Researcher: The target is a fibronectin type III domain-containing protein from Paenibacillus larvae, and the binder is an antibody Fv.

Target sequence: MTLKWTPYDFDEKQVEPNYNVYRDGVIAKGVHKPFTTIESLQPNTEYAFKVSAADDNWGDLQFSDEIKVKTK

Starting design: VH: EVQLVESGGGVVQPGGSLRLSCAASGFTFSDYYMSWIRQAPGKGLEWVSGISRSGYITYYRDSVKGRFTISRDNSRKTLYLQMNSLRAEDTAVYYCARALENSHLPTALGYWGQGTTVTVSS VL: DIVMTQTPLSLPVTPGEPASISCRSNQDDVVELWGNSVEWYLQKPGQSPRLLIYKTSNRASGVPDRFSGSGAGTDFTLRISRVEAEDVGVYYCMQEVAGIYTFGQGTKVDIK

A model of the two together, with the target as the first chain:
Amino acid sequence: MTLKWTPYDFDEKQVEPNYNVYRDGVIAKGVHKPFTTIESLQPNTEYAFKVSAADDNWGDLQFSDEIKVKTK
Amino acid sequence: EVQLVESGGGVVQPGGSLRLSCAASGFTFSDYYMSWIRQAPGKGLEWVSGISRSGYITYYRDSVKGRFTISRDNSRKTLYLQMNSLRAEDTAVYYCARALENSHLPTALGYWGQGTTVTVSS
Amino acid sequence: DIVMTQTPLSLPVTPGEPASISCRSNQDDVVELWGNSVEWYLQKPGQSPRLLIYKTSNRASGVPDRFSGSGAGTDFTLRISRVEAEDVGVYYCMQEVAGIYTFGQGTKVDIK
């Protein structure tokens, strides 16, 4: 499953873009690009995803809303 | 009062270049995402390009990538669109638009200029 | 690529009647995590476009309350409770996904 989101406009002091991707309320991965592929999902299963823009220490700056997606 | 005034349109041959400008006033220019939108004669609206508040993030529709460059000069309160390798299908009225909200993310196109006309004709 | 499909493309109305315009996104395999919403714009004859509705259901400043927006997921609706002569023009929906804005084809609203 490919997740993508609009690039966040980080303040100029930020070294590089950082995003925390959450699956069912738990961090699944940290990425530097505004997209990722989530693998090994169970078929016909509902997952909740959200993303945050994260600072240089991977602290959350701003969260998206949570969305629920059902796999095939 | 928010004002956006486009200029720099004209008639060019295919393969030519133009630089559009949008002069902004009545708001803190550096606080807002900006966009260019075009409308071919008798056709609908088509978003062309966008730029973040500081200018660090730029966006392009696929058909203009590599040919058009969006930029801004926050000290001069001016948005630019450099258009190279122009094609007949680039013929349109080009609008400058300001984002509705000061945000780290793009928002609705809240304020629009009057447009400047670009004609690409052989 | 995202495609926004408006229906109908042409909408003749009688003043005083309601009007409804639908907008559908083809967003199949890609999820925009910041959220899905739609904006609506009106371009009156000879004018620049004007924002009517943002974030699906919020009226922009100065927009009469006869305009309302609704929707979720991939299906969105603009409703005019009672059309007035000043409402003629072309209505566009728009969605932002991954920094790219996509307009619908437009719906031309005319008086019969």

How does it sit?

Modeller: Heavy CDR-H1, H2 and H3 gather around the target loop from Thr6 to Asp9. Light CDR-L3 meets target Thr6, while CDR-L1 lies against target Trp5 and strand residues including Leu3, Val51 and Ile67. Numbering runs sequentially along each chain. All structures and binding effects here are computed estimates, not measurements.

Researcher: What does light G99K do?

Modeller: It is predicted to impair binding severely. The backbone of light Gly99 in CDR-L3 hydrogen-bonds to target Thr6, but with lysine there is no reliable placement of the antibody. A long, charged side chain may not fit so close to the target loop.

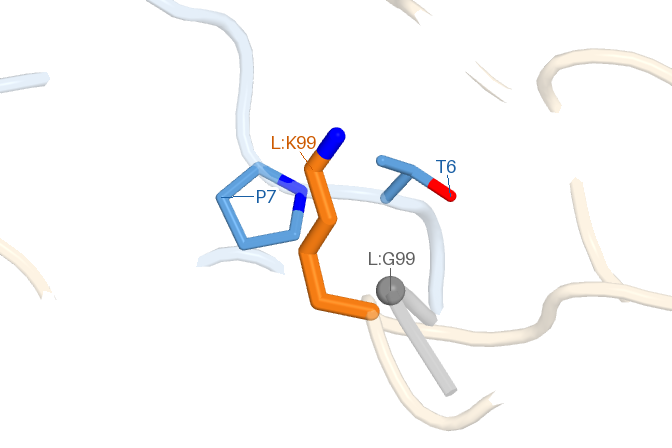
Light G99K near target Thr6 and Pro7, with the old side chain gray, the new one orange and target residues blue. Dashes in these pictures mark polar contacts in a single prediction; the text counts only contacts that most of the models share.

Researcher: And heavy S52N, in CDR-H2?

Modeller: Predicted binding is essentially unchanged. Heavy Ser52 rests against target Asp9, and asparagine adds a hydrogen bond to it. Heavy Arg53 gains packing on that aspartate while heavy Ile57 loses it, so the changes may cancel. We keep serine.

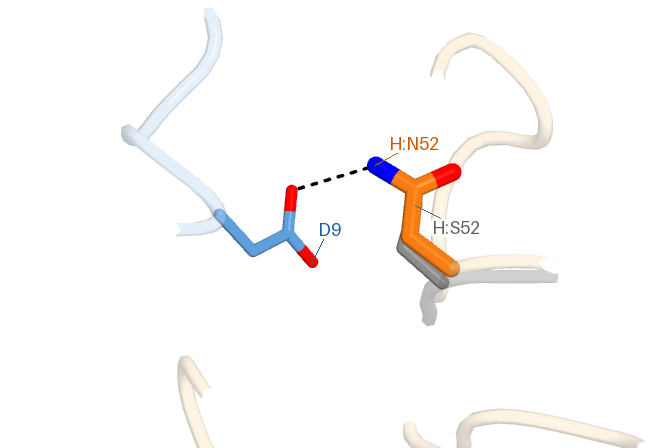
Heavy S52N beside target Asp9.

Researcher: What about its neighbour, heavy R53N?

Modeller: Predicted affinity falls. Heavy Arg53 forms a salt bridge with target Asp9 and hydrogen-bonds to its backbone. The shorter, neutral asparagine only grazes it, and heavy His104 also loses its hydrogen bond to target Tyr8. The missing charge pair is the likeliest cost, and arginine stays.

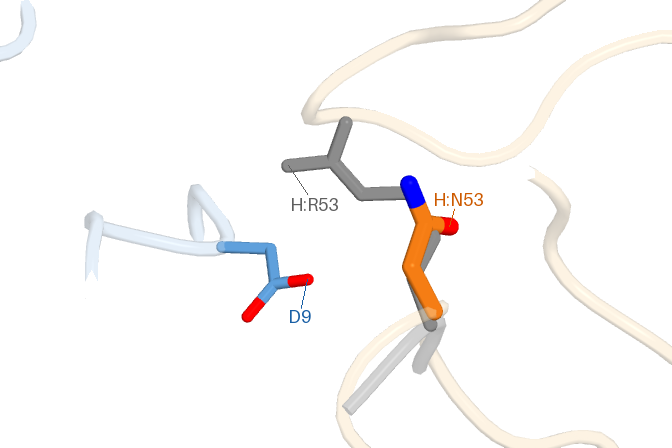
Heavy R53N with target Asp9.

Researcher: How does heavy Y33I fare?

Modeller: This replacement is expected to reduce affinity. Heavy Tyr33 in CDR-H1 lies against target Asp9, whereas isoleucine makes no lasting contact, presumably lacking the ring's reach. Light Leu33 also comes away from target Ile67. Tyrosine is retained.

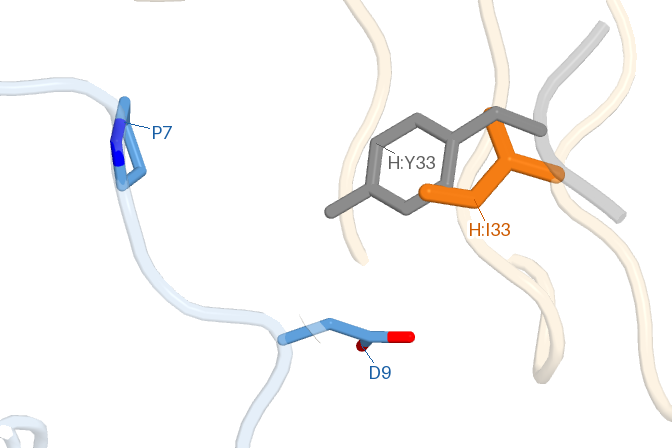
Heavy Y33I near target Pro7 and Asp9.

Researcher: What happens with light A98S?

Modeller: Predicted binding stays about level. Like light Ala98, serine holds target Thr6 through a backbone hydrogen bond, but it gives up the packing on target Lys4. The bond from heavy His104 to target Tyr8 also disappears, so neither contact seems decisive. The starting sequence remains the working design.

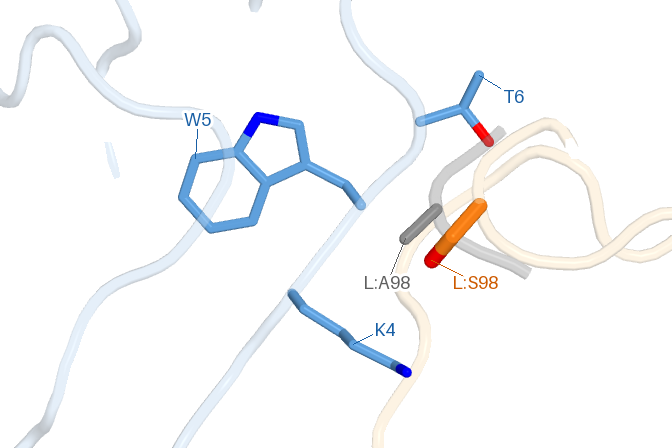
Light A98S alongside target Lys4, Trp5 and Thr6.

Researcher: And the double mutant, heavy H104G + light E32F?

Modeller: Predicted affinity falls sharply. Heavy His104 in CDR-H3 packs against target Tyr8 and hydrogen-bonds to both Tyr8 and Asp9; glycine keeps only the backbone pairing with Asp9. Light Glu32 touches target Trp5 and hydrogen-bonds to Thr6, while phenylalanine merely leans on target Lys4. Light Trp34 also loses target Gln62. Both sites shed contacts, so the blame cannot be divided, and neither replacement is kept.

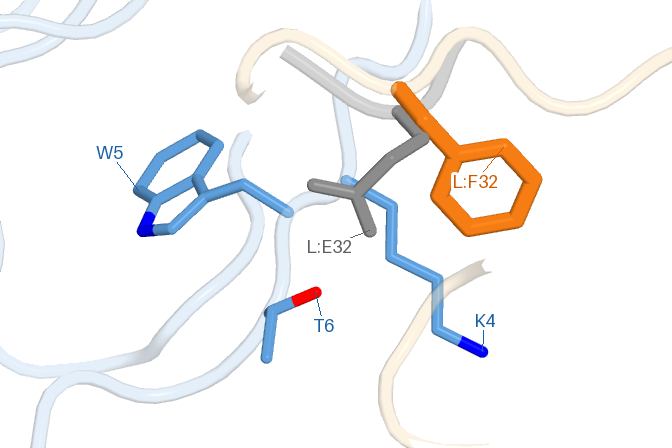
Light E32F with target Lys4, Trp5 and Thr6.

Researcher: What about heavy R53Y + Y59S?

Modeller: The pair is predicted to impair binding. Heavy Tyr53 lies against target Asp9 but cannot supply arginine's salt bridge, and heavy Ser59 loses the contact its tyrosine makes with target Pro7. Heavy Ser52 and Ser54 gain hydrogen bonds to Asp9, apparently without making up the loss. This fits a preference for positive charge at heavy 53, though either replacement could contribute. The working design stands.

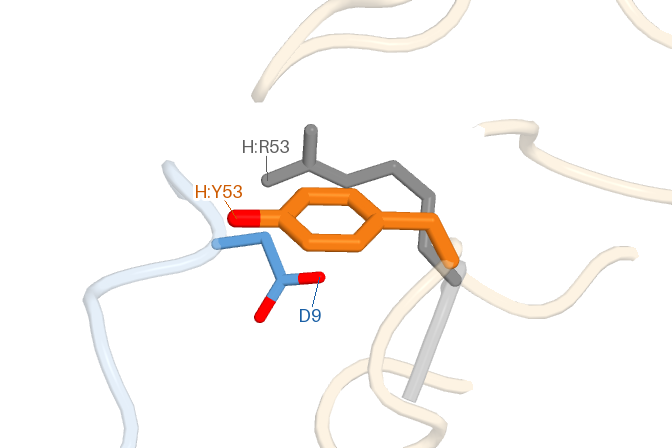
Heavy R53Y next to target Asp9.

Researcher: How does heavy Y56R + light L33M compare?

Modeller: This mutant is expected to enhance affinity. Heavy Tyr56 in CDR-H2 has no consistent hold on the target. Arginine there makes a second salt bridge with target Asp9, hydrogen-bonds to the Phe10 backbone and rests against Glu12, a good match for this acidic loop.

Light Leu33 occupies a hydrophobic patch formed by target Leu3, Trp5, Val51 and Ile67. The longer, flexible methionine keeps those contacts and reaches target Phe49 and Lys50, while losing a backbone hydrogen bond to Ser64. Either replacement could account for the gain, and both enter the working design.

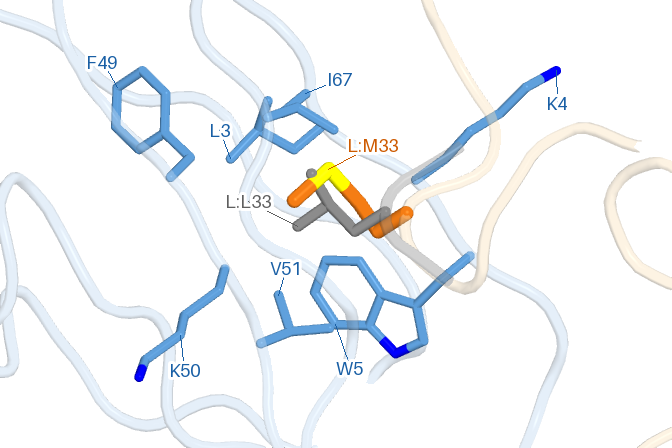
Light L33M among target Leu3, Lys4, Trp5, Phe49, Lys50, Val51 and Ile67.

Researcher: On that background, what does light A98T do?

Modeller: Predicted binding is improved. Light Ala98 now offers only its backbone hydrogen bond to target Thr6. Threonine preserves that and adds packing against target Lys4 and Trp5. Its methyl group may provide the surface that serine lacks, although the serine mutant has a different background. Threonine is carried forward.

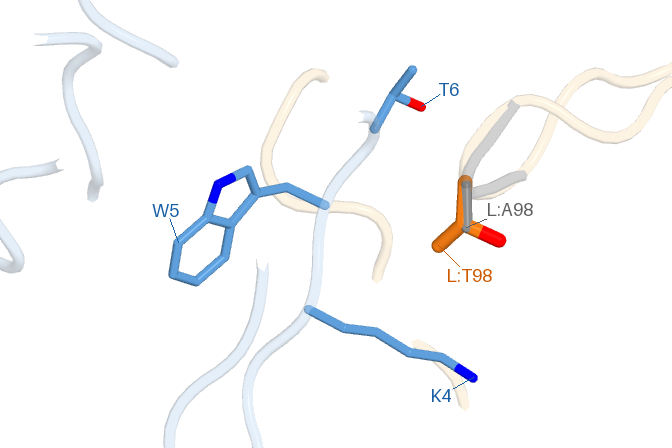
Light A98T against target Lys4, Trp5 and Thr6.

Researcher: And light W34K?

Modeller: It is expected to reduce affinity greatly. Light Trp34 in CDR-L1 spans target Trp5, Thr6, Tyr8 and Gln62 through Ser64, and hydrogen-bonds to the Thr6 backbone. Lysine only brushes target Asp65, and light Glu32 loses its contacts with target Trp5 and the Thr6 backbone. New hydrogen bonds from CDR-H2 to target Asp9 do not compensate. A thin, charged chain probably cannot stand in for the broad indole, so tryptophan stays.

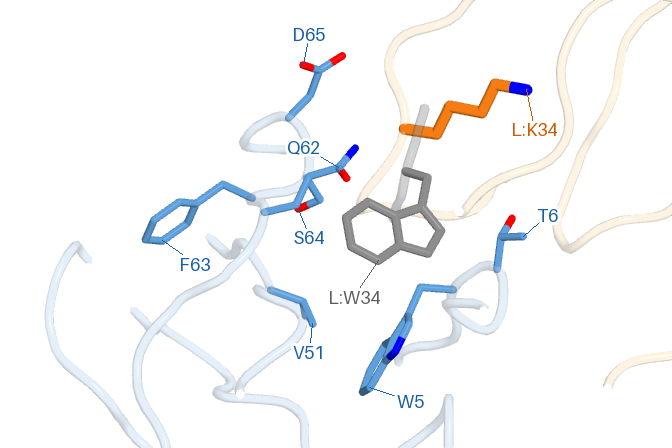
Light W34K with target Trp5, Thr6, Val51 and Gln62 through Asp65.

Researcher: What about light W34Y?

Modeller: Predicted affinity again falls steeply. Tyrosine still touches target Trp5, Thr6 and Ser64, but loses Tyr8, Gln62, Phe63 and the hydrogen bond. Light Glu32 suffers the same losses as before. Aromatic character alone seems insufficient: the site appears to need the indole's size and perhaps its NH donor. We keep tryptophan.

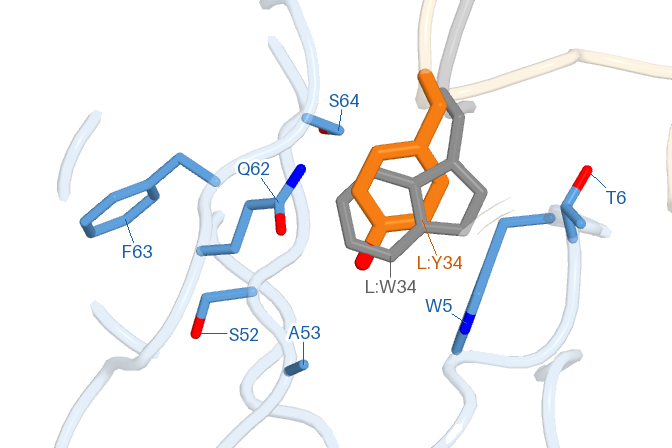
Light W34Y with target Trp5, Thr6, Ser52, Ala53 and Gln62 through Ser64.

Researcher: What does light E32L change?

Modeller: It is predicted to improve binding. Glutamate's hydrogen bonds to target Thr6 go, and leucine settles against target Leu3, Trp5, Phe49, Lys50, Val51 and Ile67, pairing its backbone with Lys4. That is the place light Met33 holds in the previous design, so CDR-L1 seems to shift by one residue.

Light Met33 now pairs its backbone with target Asp65, and light Val30 does so with target Lys4. Light Val31 moves from target Ile67 to Lys4. The gain plausibly comes from burying leucine together with this new backbone pairing, an arrangement the phenylalanine double mutant does not show. Leucine joins the working design.

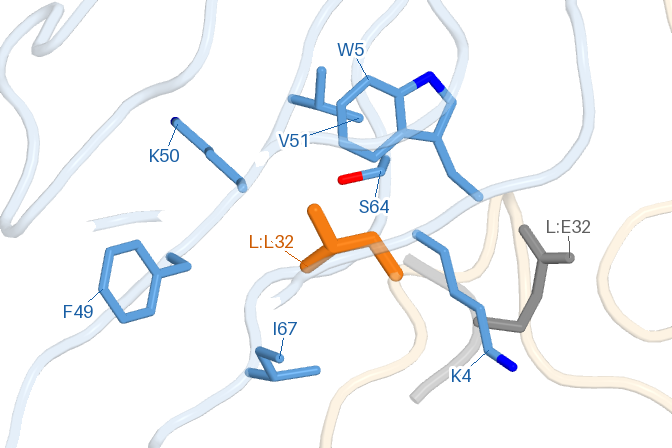
Light E32L among target Lys4, Trp5, Phe49, Lys50, Val51, Ser64 and Ile67.

Researcher: And light L32I from there?

Modeller: Predicted binding is much the same. Isoleucine keeps leucine's backbone bond to target Lys4 and all its packing partners except target Phe49. The patch seems to accept either branched aliphatic shape, and leucine remains.

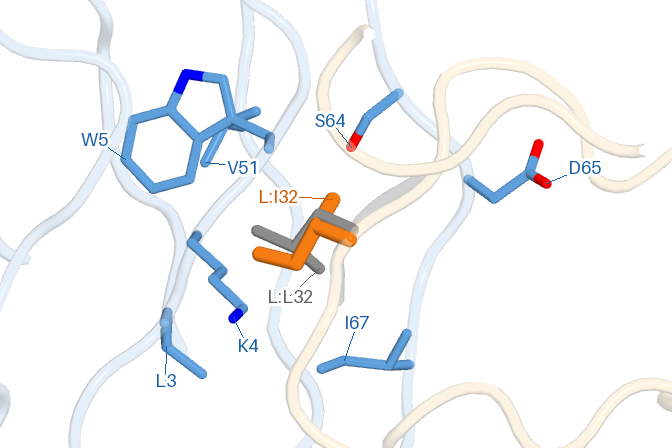
Light L32I with target Leu3, Lys4, Trp5, Val51, Ser64, Asp65 and Ile67.

Researcher: How does light T98K + G99K fare?

Modeller: Predicted binding is drastically reduced. In the working design both backbones hydrogen-bond to target Thr6, and light Thr98 lies against target Lys4 and Trp5. With two lysines, no dependable bound arrangement emerges. Crowding or repulsion from target Lys4 may contribute, but light G99K alone has the same effect on the starting design, so this says little about position 98. Neither is adopted.

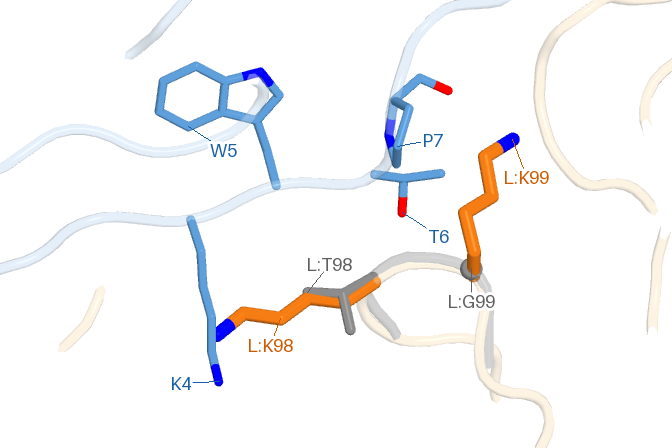
Light T98K + G99K laid onto the earlier design's pose, with target Lys4, Trp5, Thr6 and Pro7.

Researcher: What about heavy S54L?

Modeller: Predicted affinity hardly moves. Heavy Ser54 in CDR-H2 only skims target Asp9 and Glu12. Leucine packs against Glu12, but heavy Arg56 loses its own contact with that residue, which looks like an even trade. Serine stays.

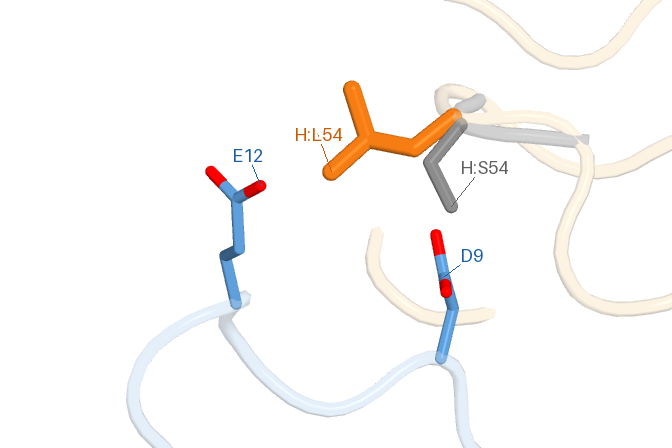
Heavy S54L near target Asp9 and Glu12.

Researcher: And light G99T?

Modeller: Predicted binding is reduced. Threonine keeps glycine's backbone hydrogen bond to target Thr6 and adds contact with target Pro7, but heavy Leu105 loses its packing on Thr6. Taken with the lysine mutants, this suggests that a side chain here crowds the interface or disturbs a turn suited to glycine. Glycine is retained.

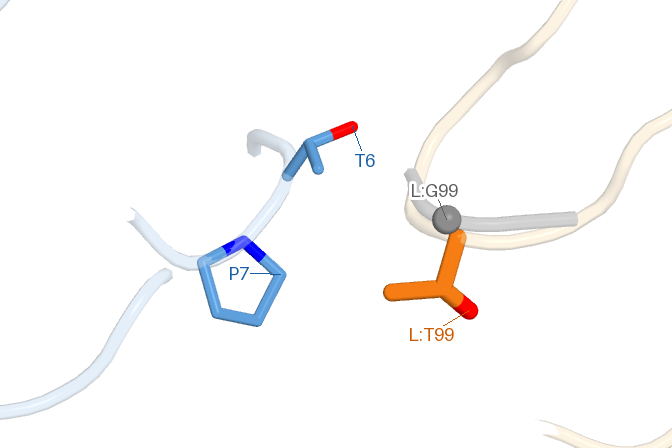
Light G99T beside target Thr6 and Pro7.

Researcher: Which design comes out best overall?

Modeller: The one carrying heavy Y56R and light E32L + L33M + A98T. Its predicted binding is greatly improved over the start, and its interface is modelled with confidence.

Final design: VH: EVQLVESGGGVVQPGGSLRLSCAASGFTFSDYYMSWIRQAPGKGLEWVSGISRSGRITYYRDSVKGRFTISRDNSRKTLYLQMNSLRAEDTAVYYCARALENSHLPTALGYWGQGTTVTVSS VL: DIVMTQTPLSLPVTPGEPASISCRSNQDDVVLMWGNSVEWYLQKPGQSPRLLIYKTSNRASGVPDRFSGSGAGTDFTLRISRVEAEDVGVYYCMQEVTGIYTFGQGTKVDIK

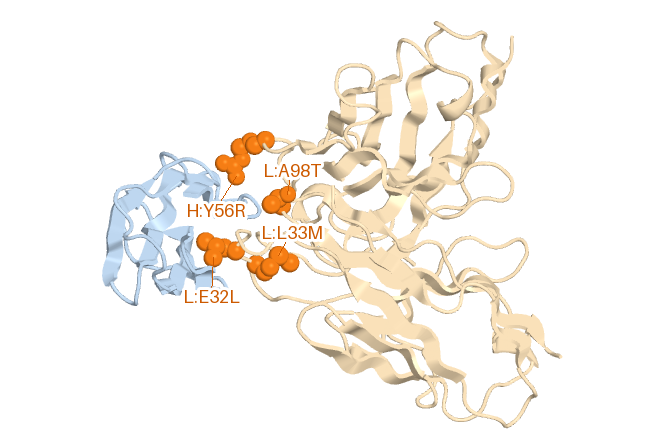
The whole final complex, with the target pale blue, the binder pale orange and side chains that differ from the start as orange spheres.

Researcher: So what does this target want from a binder?

Modeller: At the acidic loop around target Asp9, the predictions favor arginine at heavy 53, supported by the ring of heavy Tyr33. Heavy Arg56 adds a second salt bridge, though its benefit is not separated from that of light Met33. Heavy His104 and Tyr59 also line the loop and seem worth keeping, with evidence only from double mutants.

On the target's hydrophobic patch, they favor leucine or isoleucine at light 32, with CDR-L1 backbone bonds to target Lys4 and Asp65, and tryptophan at light 34. Beside target Thr6, they favor threonine at light 98 and glycine at light 99.

They argue against giving up the charge at heavy 53, shrinking heavy Tyr33, exchanging light Trp34 even for tyrosine, or adding bulk at light 99. Extra contacts from heavy 52 or 54 bring no predicted gain, apparently because a neighbour loses one in return.